Antibody mutations at a methionine-centred site on an HTH crp-type protein

A single target methionine, surrounded by side chains from both antibody variable domains, lay at the centre of this site. The target was an HTH crp-type domain-containing protein from Streptomycetaceae. All structures and outcomes here came from computation, and none from measurement.

Target sequence: MSSSYVPGPPTEAPVTISRDVLRLLALVDVSTAGRRVLDQLLYLSDPETGTAEISQNEMARELGASKPTVNRGFKELRECGLAWGLEDGRYQLHPLLTGGAVSSPMAVPEIKAANPESFTEQRRARFAAQVANLSATG

Starting antibody: VH: QVQLQQSGPRLVRPSQTLSLTCAISGDSVKRKFVLWNWIRQSPSRGLEWLGYTFYYKEWTNDYAVSVKSRITVNPDTSRNQFTLQLNSVTPEDTALYYCARGAQLYGFQYWGQGTLVTVSS VL: QSALTQPASVSGSPGQSITISCTGTSSDIGLFEFVSWYQQHPDKAPKVLLYYVSSRSSGVSSRFSGSKSGNTASLTISGLQAEDQADYHCSSLASNNNLVFGGGTKLTVL

Numbering is sequential along each chain, not by an antibody scheme, and antibody residues are marked VH or VL. The methionine, target Met106, sat in a helix, and the site extended to target Trp84 and Leu86 on a strand and Glu110 in a loop. Each design was made from, and compared with, the best so far, called the parent sequence.

The first design carried VH p.Leu35Arg in CDR-H1, where leucine had rested against target Pro105 and Met106. Predicted binding was weaker. No reliable pose emerged, but a charged group was probably ill suited to these nonpolar neighbours.

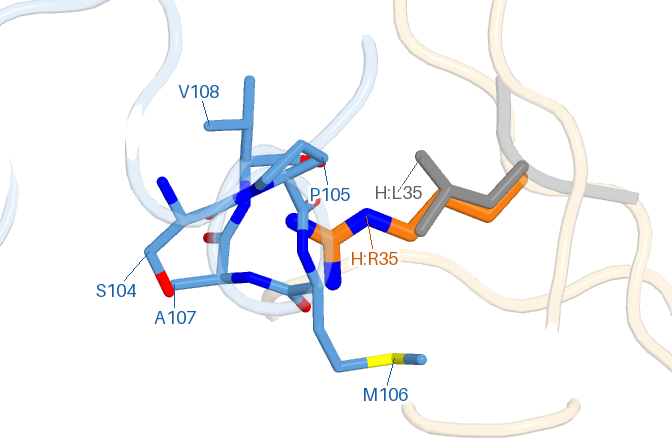
VH p.Leu35Arg is overlaid on the parent pose near target Pro105 and Met106, with the old side chain gray, the new one orange and target residues blue. Only one of the repeated predictions is pictured each time, with dashes for its possible hydrogen bonds; the text follows the consensus of the predictions, so the two can differ.

The next design combined VH p.Tyr56His + VL p.Leu93Tyr. The CDR-H2 tyrosine had touched target Pro95 and Val102 and hydrogen-bonded to the Pro95 backbone, while the CDR-L3 leucine had met target Met106 and Ala107. The pair was predicted to be deleterious. With the binding geometry uncertain, neither mutation could be singled out.

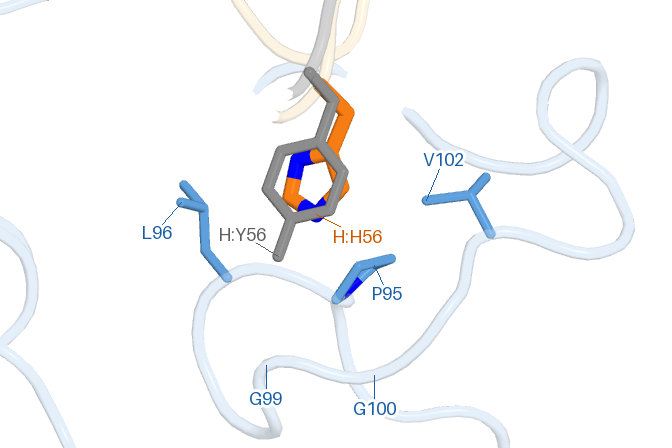
VH p.Tyr56His is overlaid on the parent pose beside target Pro95 and Val102.

In CDR-H3, VH p.Tyr106Leu replaced a tyrosine that hydrogen-bonded to the backbone of target Arg78, Glu79 and Gly81 and lay against Pro109 and Lys112. This design was a poorer predicted binder. Its contacts could not be assigned reliably, though leucine lacks both the ring and the hydroxyl that presumably suited this position.

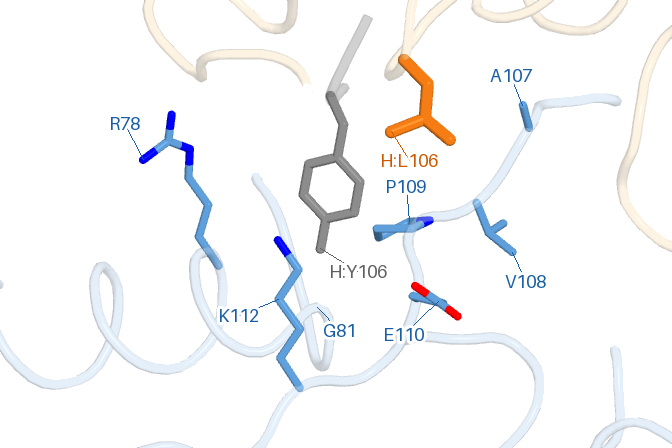
VH p.Tyr106Leu is shown with target Arg78, Gly81, Pro109 and Lys112.

VH p.Val34His altered a CDR-H1 valine in contact with target Glu110. Predicted binding weakened. The model settled on no dependable pose, leaving the cause unexplained.

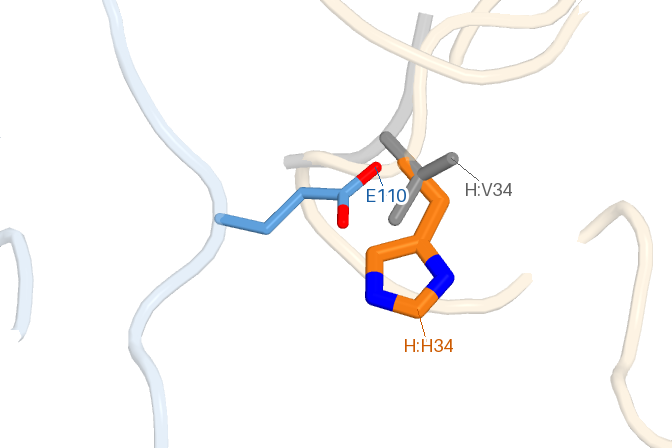
VH p.Val34His is shown beside target Glu110.

VL p.Leu31Asn + VL p.Ser55His changed two peripheral residues: the CDR-L1 leucine had grazed target Leu86 and Glu87, and the CDR-L2 serine had just reached target Arg78 and Glu79. The result was a poorer predicted binder. Its placement was uncertain, and such faint original contacts did not explain the loss.

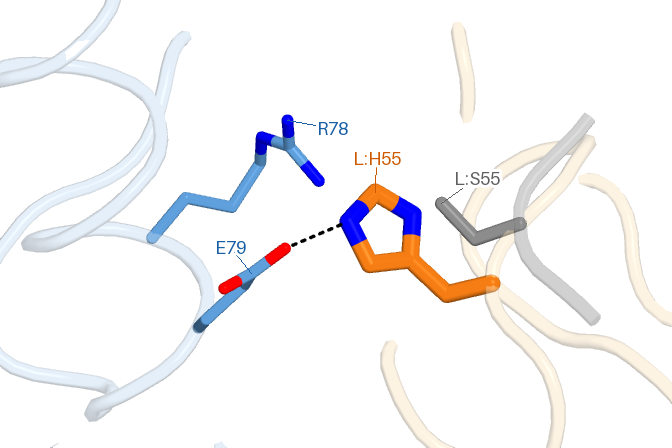
VL p.Ser55His appears with target Arg78 and Glu79.

VH p.Tyr106Phe + VL p.Tyr52Leu changed the CDR-H3 tyrosine bonded to the target backbone, together with a CDR-L2 tyrosine lying against target Arg78. The combination was predicted to be deleterious, and no trustworthy pose was obtained. A need for the VH Tyr106 hydroxyl would fit both the leucine and phenylalanine results, although the VL mutation may also have contributed here.

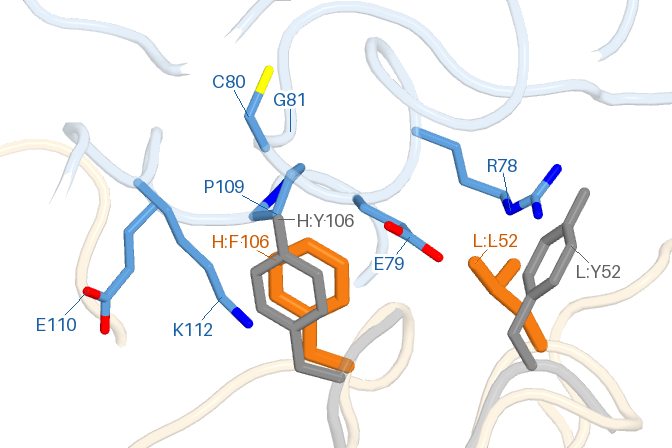
VH p.Tyr106Phe + VL p.Tyr52Leu are shown near target Arg78, Glu79 and Gly81.

VH p.Ala103Asn + VH p.Gln104Asp affected adjacent CDR-H3 residues. The alanine had touched target Met106, and the glutamine had shared a backbone-to-backbone hydrogen bond with it. Binding was predicted to be weaker. The new contacts remained unresolved, but added polarity and charge may have been unfavorable beside the methionine.

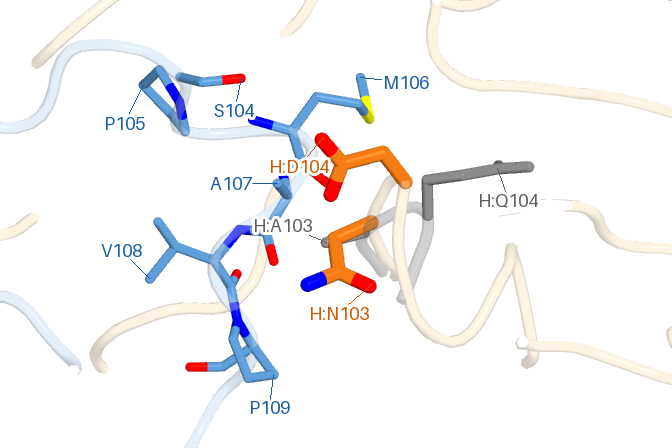
VH p.Ala103Asn + VH p.Gln104Asp are overlaid on the parent pose around target Met106.

VH p.Leu35Lys again replaced the leucine next to target Pro105 and Met106. It gave a poorer predicted binder, so the starting antibody remained the parent sequence. Although this pose was also unreliable, lysine and arginine together suggested that a long, positive side chain did not suit this nonpolar spot.

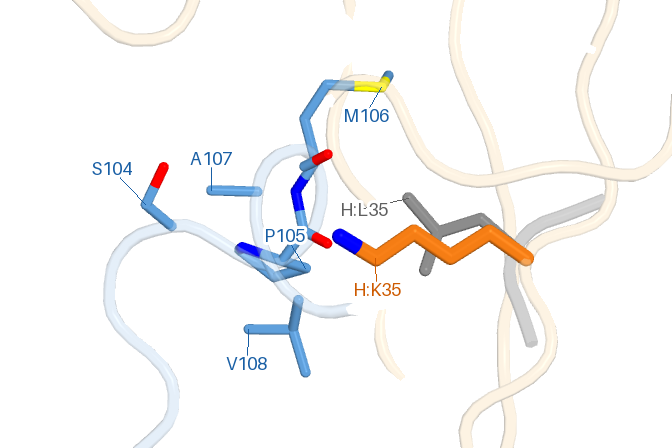
VH p.Leu35Lys is overlaid on the parent pose beside target Pro105 and Met106.

In VH p.Lys32Leu + VL p.Leu31Arg, the CDR-H1 lysine had touched target Gly138, and the CDR-L1 leucine had brushed target Leu86 and Glu87. Predicted binding was much stronger, and this design became the parent sequence. VH Leu32 nestled against target Leu96, Leu134 and Ser135, with a backbone hydrogen bond to Ser135, while VL Arg31 formed a salt bridge with target Glu87. Elsewhere, VL Leu99 gained contact with target Met106, and VH Phe33 lost contact with target Leu96. Hydrophobic packing and charge pairing were both plausible reasons for the gain, but their shares could not be separated.

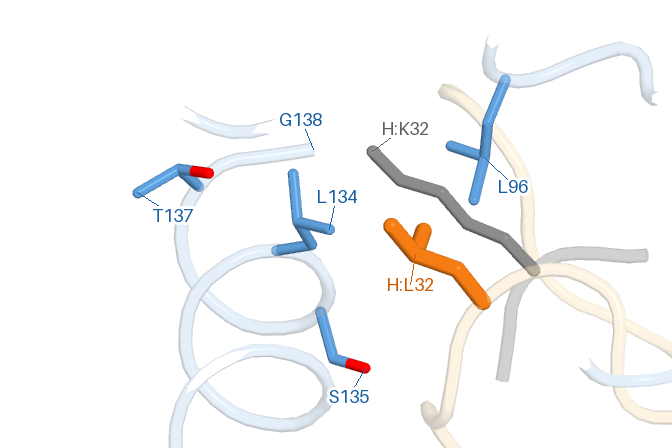
VH p.Lys32Leu is shown with target Leu96, Leu134, Ser135 and Gly138.

VH p.Tyr56Ser + VL p.Tyr52Thr exchanged two rings for small polar side chains. In the new parent sequence, VH Tyr56 hydrogen-bonded to the backbone of target Gly99 and Gly100 and rested on Gly100, while VL Tyr52 still met target Arg78. The design was predicted to be strongly deleterious. VH Ser56 kept no steady contact, although VL Thr52 still reached target Arg78. Among other shifts, VH Tyr106 traded its hydrogen bond to the target Arg78 backbone for one to that of Glu110, and VH Phe108 and VL Leu99 lost contact with target Met106. The smaller side chains may have loosened packing well beyond their own positions.

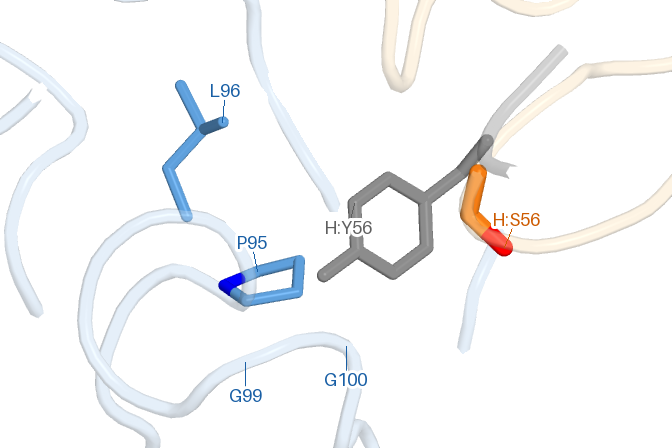
VH p.Tyr56Ser appears near target Pro95, Leu96, Gly99 and Gly100.

VH p.Tyr55Trp changed a CDR-H2 tyrosine that lay against target Gly138. The mutation was predicted to be beneficial and was carried into the parent sequence. The tryptophan hydrogen-bonded to the backbone of target Ser135, suggesting that the indole placed a donor where the tyrosine had not. Because it came alone, this mutation could be credited with the gain.

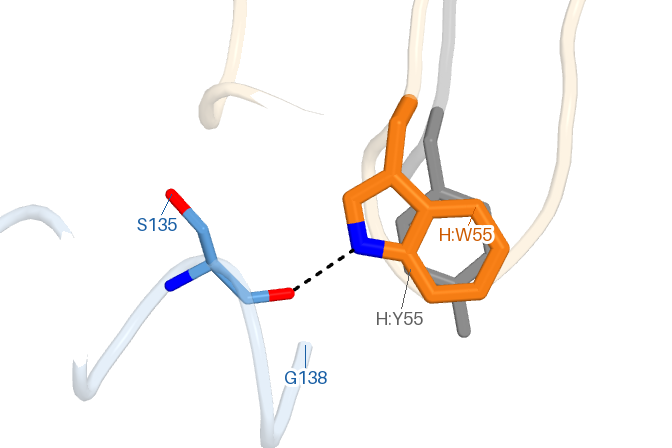
VH p.Tyr55Trp is shown with target Ser135 and Gly138.

VH p.Arg31Lys + VH p.Tyr56Phe followed. The CDR-H1 arginine had formed a salt bridge with target Glu110 and touched Val131, and the tyrosine now lay against target Leu96, Gly100 and Gly138. The pair was predicted to be neutral and was not retained. Lysine preserved both of the arginine's interactions, and phenylalanine met target Leu96, Gly99 and Gly100. Keeping the charge and the ring was apparently enough in this background.

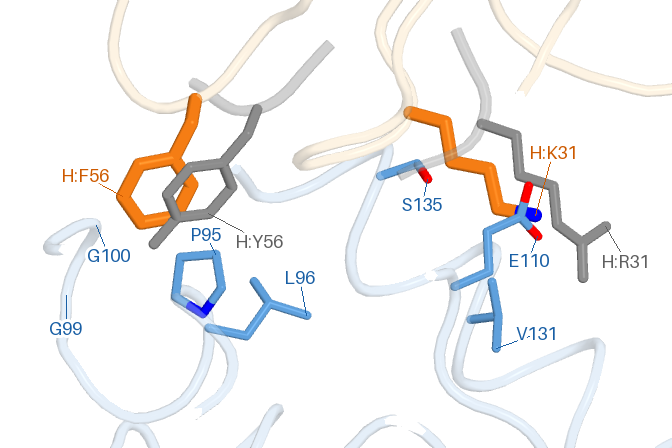
VH p.Arg31Lys + VH p.Tyr56Phe are shown with target Leu96, Gly100, Glu110 and Val131.

VL p.Phe34Val replaced a CDR-L1 ring that spanned target Trp84, Leu86 and Ala107. Predicted binding was far weaker. Valine made no lasting contact with the target, and VH Leu105 lost its contact with target Arg78. Valine was probably too short to reach the patch, so hydrophobic character alone did not seem sufficient.

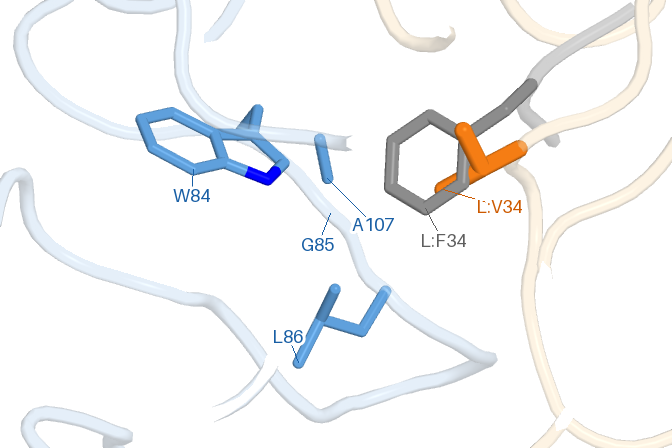
VL p.Phe34Val appears beside target Trp84, Leu86 and Ala107.

VH p.Leu32Lys + VL p.Leu99Val restored the original lysine where leucine had met target Leu96, Leu134 and Ser135, and shortened a CDR-L3 residue touching target Met106. This was a much poorer predicted binder. The lysine hydrogen-bonded to the backbone of target Leu134 and Ser135 and still touched Ser135, but no longer packed against either target leucine. Since VL Val99 still reached the methionine, lost hydrophobic packing at VH position 32 was the likelier cause, though no design isolated it.

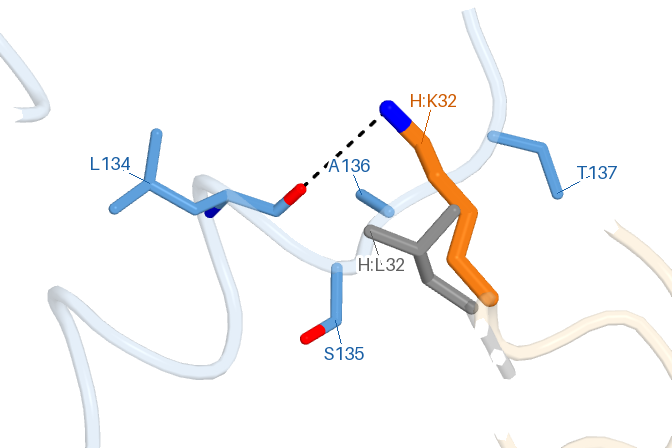
VH p.Leu32Lys is shown near target Leu134 and Ser135, with the parent antibody overlaid on the new pose.

VH p.Arg31Lys + VL p.Phe34Arg changed the arginine at target Glu110 and Val131, along with the ring over target Trp84, Leu86 and Ala107. The combination was predicted to be strongly deleterious. VH Lys31 only skimmed target Glu110, and VL Arg34 scarcely reached target Leu86. Other VH contacts shifted toward target Pro105 and Val102 and away from Leu96 and Leu134. The lysine had been tolerated in another pairing, so loss of the ring was the more probable cause, as with valine.

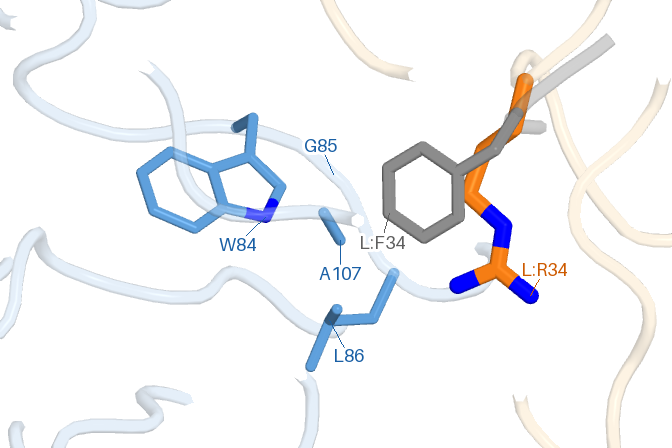
VL p.Phe34Arg is shown with target Trp84, Leu86 and Ala107.

The best design overall carried VH p.Lys32Leu + VH p.Tyr55Trp + VL p.Leu31Arg. Its predicted binding was much stronger than that of the starting antibody, and its interface was modelled with confidence.

Final antibody: VH: QVQLQQSGPRLVRPSQTLSLTCAISGDSVKRLFVLWNWIRQSPSRGLEWLGYTFWYKEWTNDYAVSVKSRITVNPDTSRNQFTLQLNSVTPEDTALYYCARGAQLYGFQYWGQGTLVTVSS VL: QSALTQPASVSGSPGQSITISCTGTSSDIGRFEFVSWYQQHPDKAPKVLLYYVSSRSSGVSSRFSGSKSGNTASLTISGLQAEDQADYHCSSLASNNNLVFGGGTKLTVL

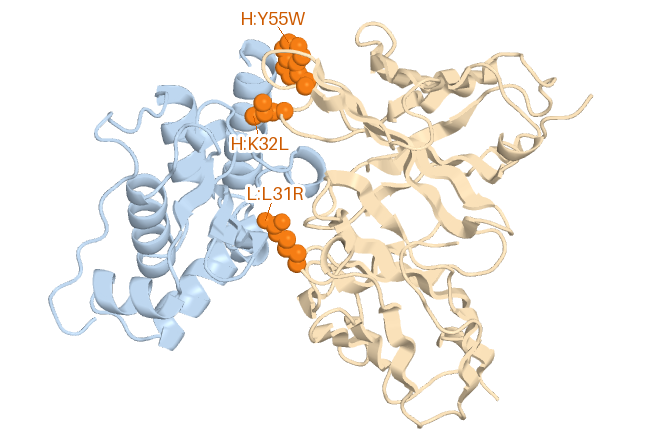
The whole final complex is shown with the target pale blue, the antibody pale orange and the side chains that differ from the start as orange spheres.

Taken together, the predictions favored a largely nonpolar enclosure for target Met106, formed by VH Leu35, Trp49, Tyr52 and Phe108 with VL Leu93 and Leu99. They favored phenylalanine at VL position 34 over target Trp84 and Leu86, tyrosine at VH position 106 for hydrogen bonds to the target backbone, and tryptophan at VH position 55 beside target Ser135. Paired mutations gave less direct support for leucine at VH position 32, an aromatic ring at VH position 56, and positive side chains at VH position 31 and VL position 31, facing target Glu110 and Glu87 respectively. The predictions argued against putting positive charge on the nonpolar patches, most clearly at VH position 35, against histidine at VH position 34, and against trading contacting rings for short side chains.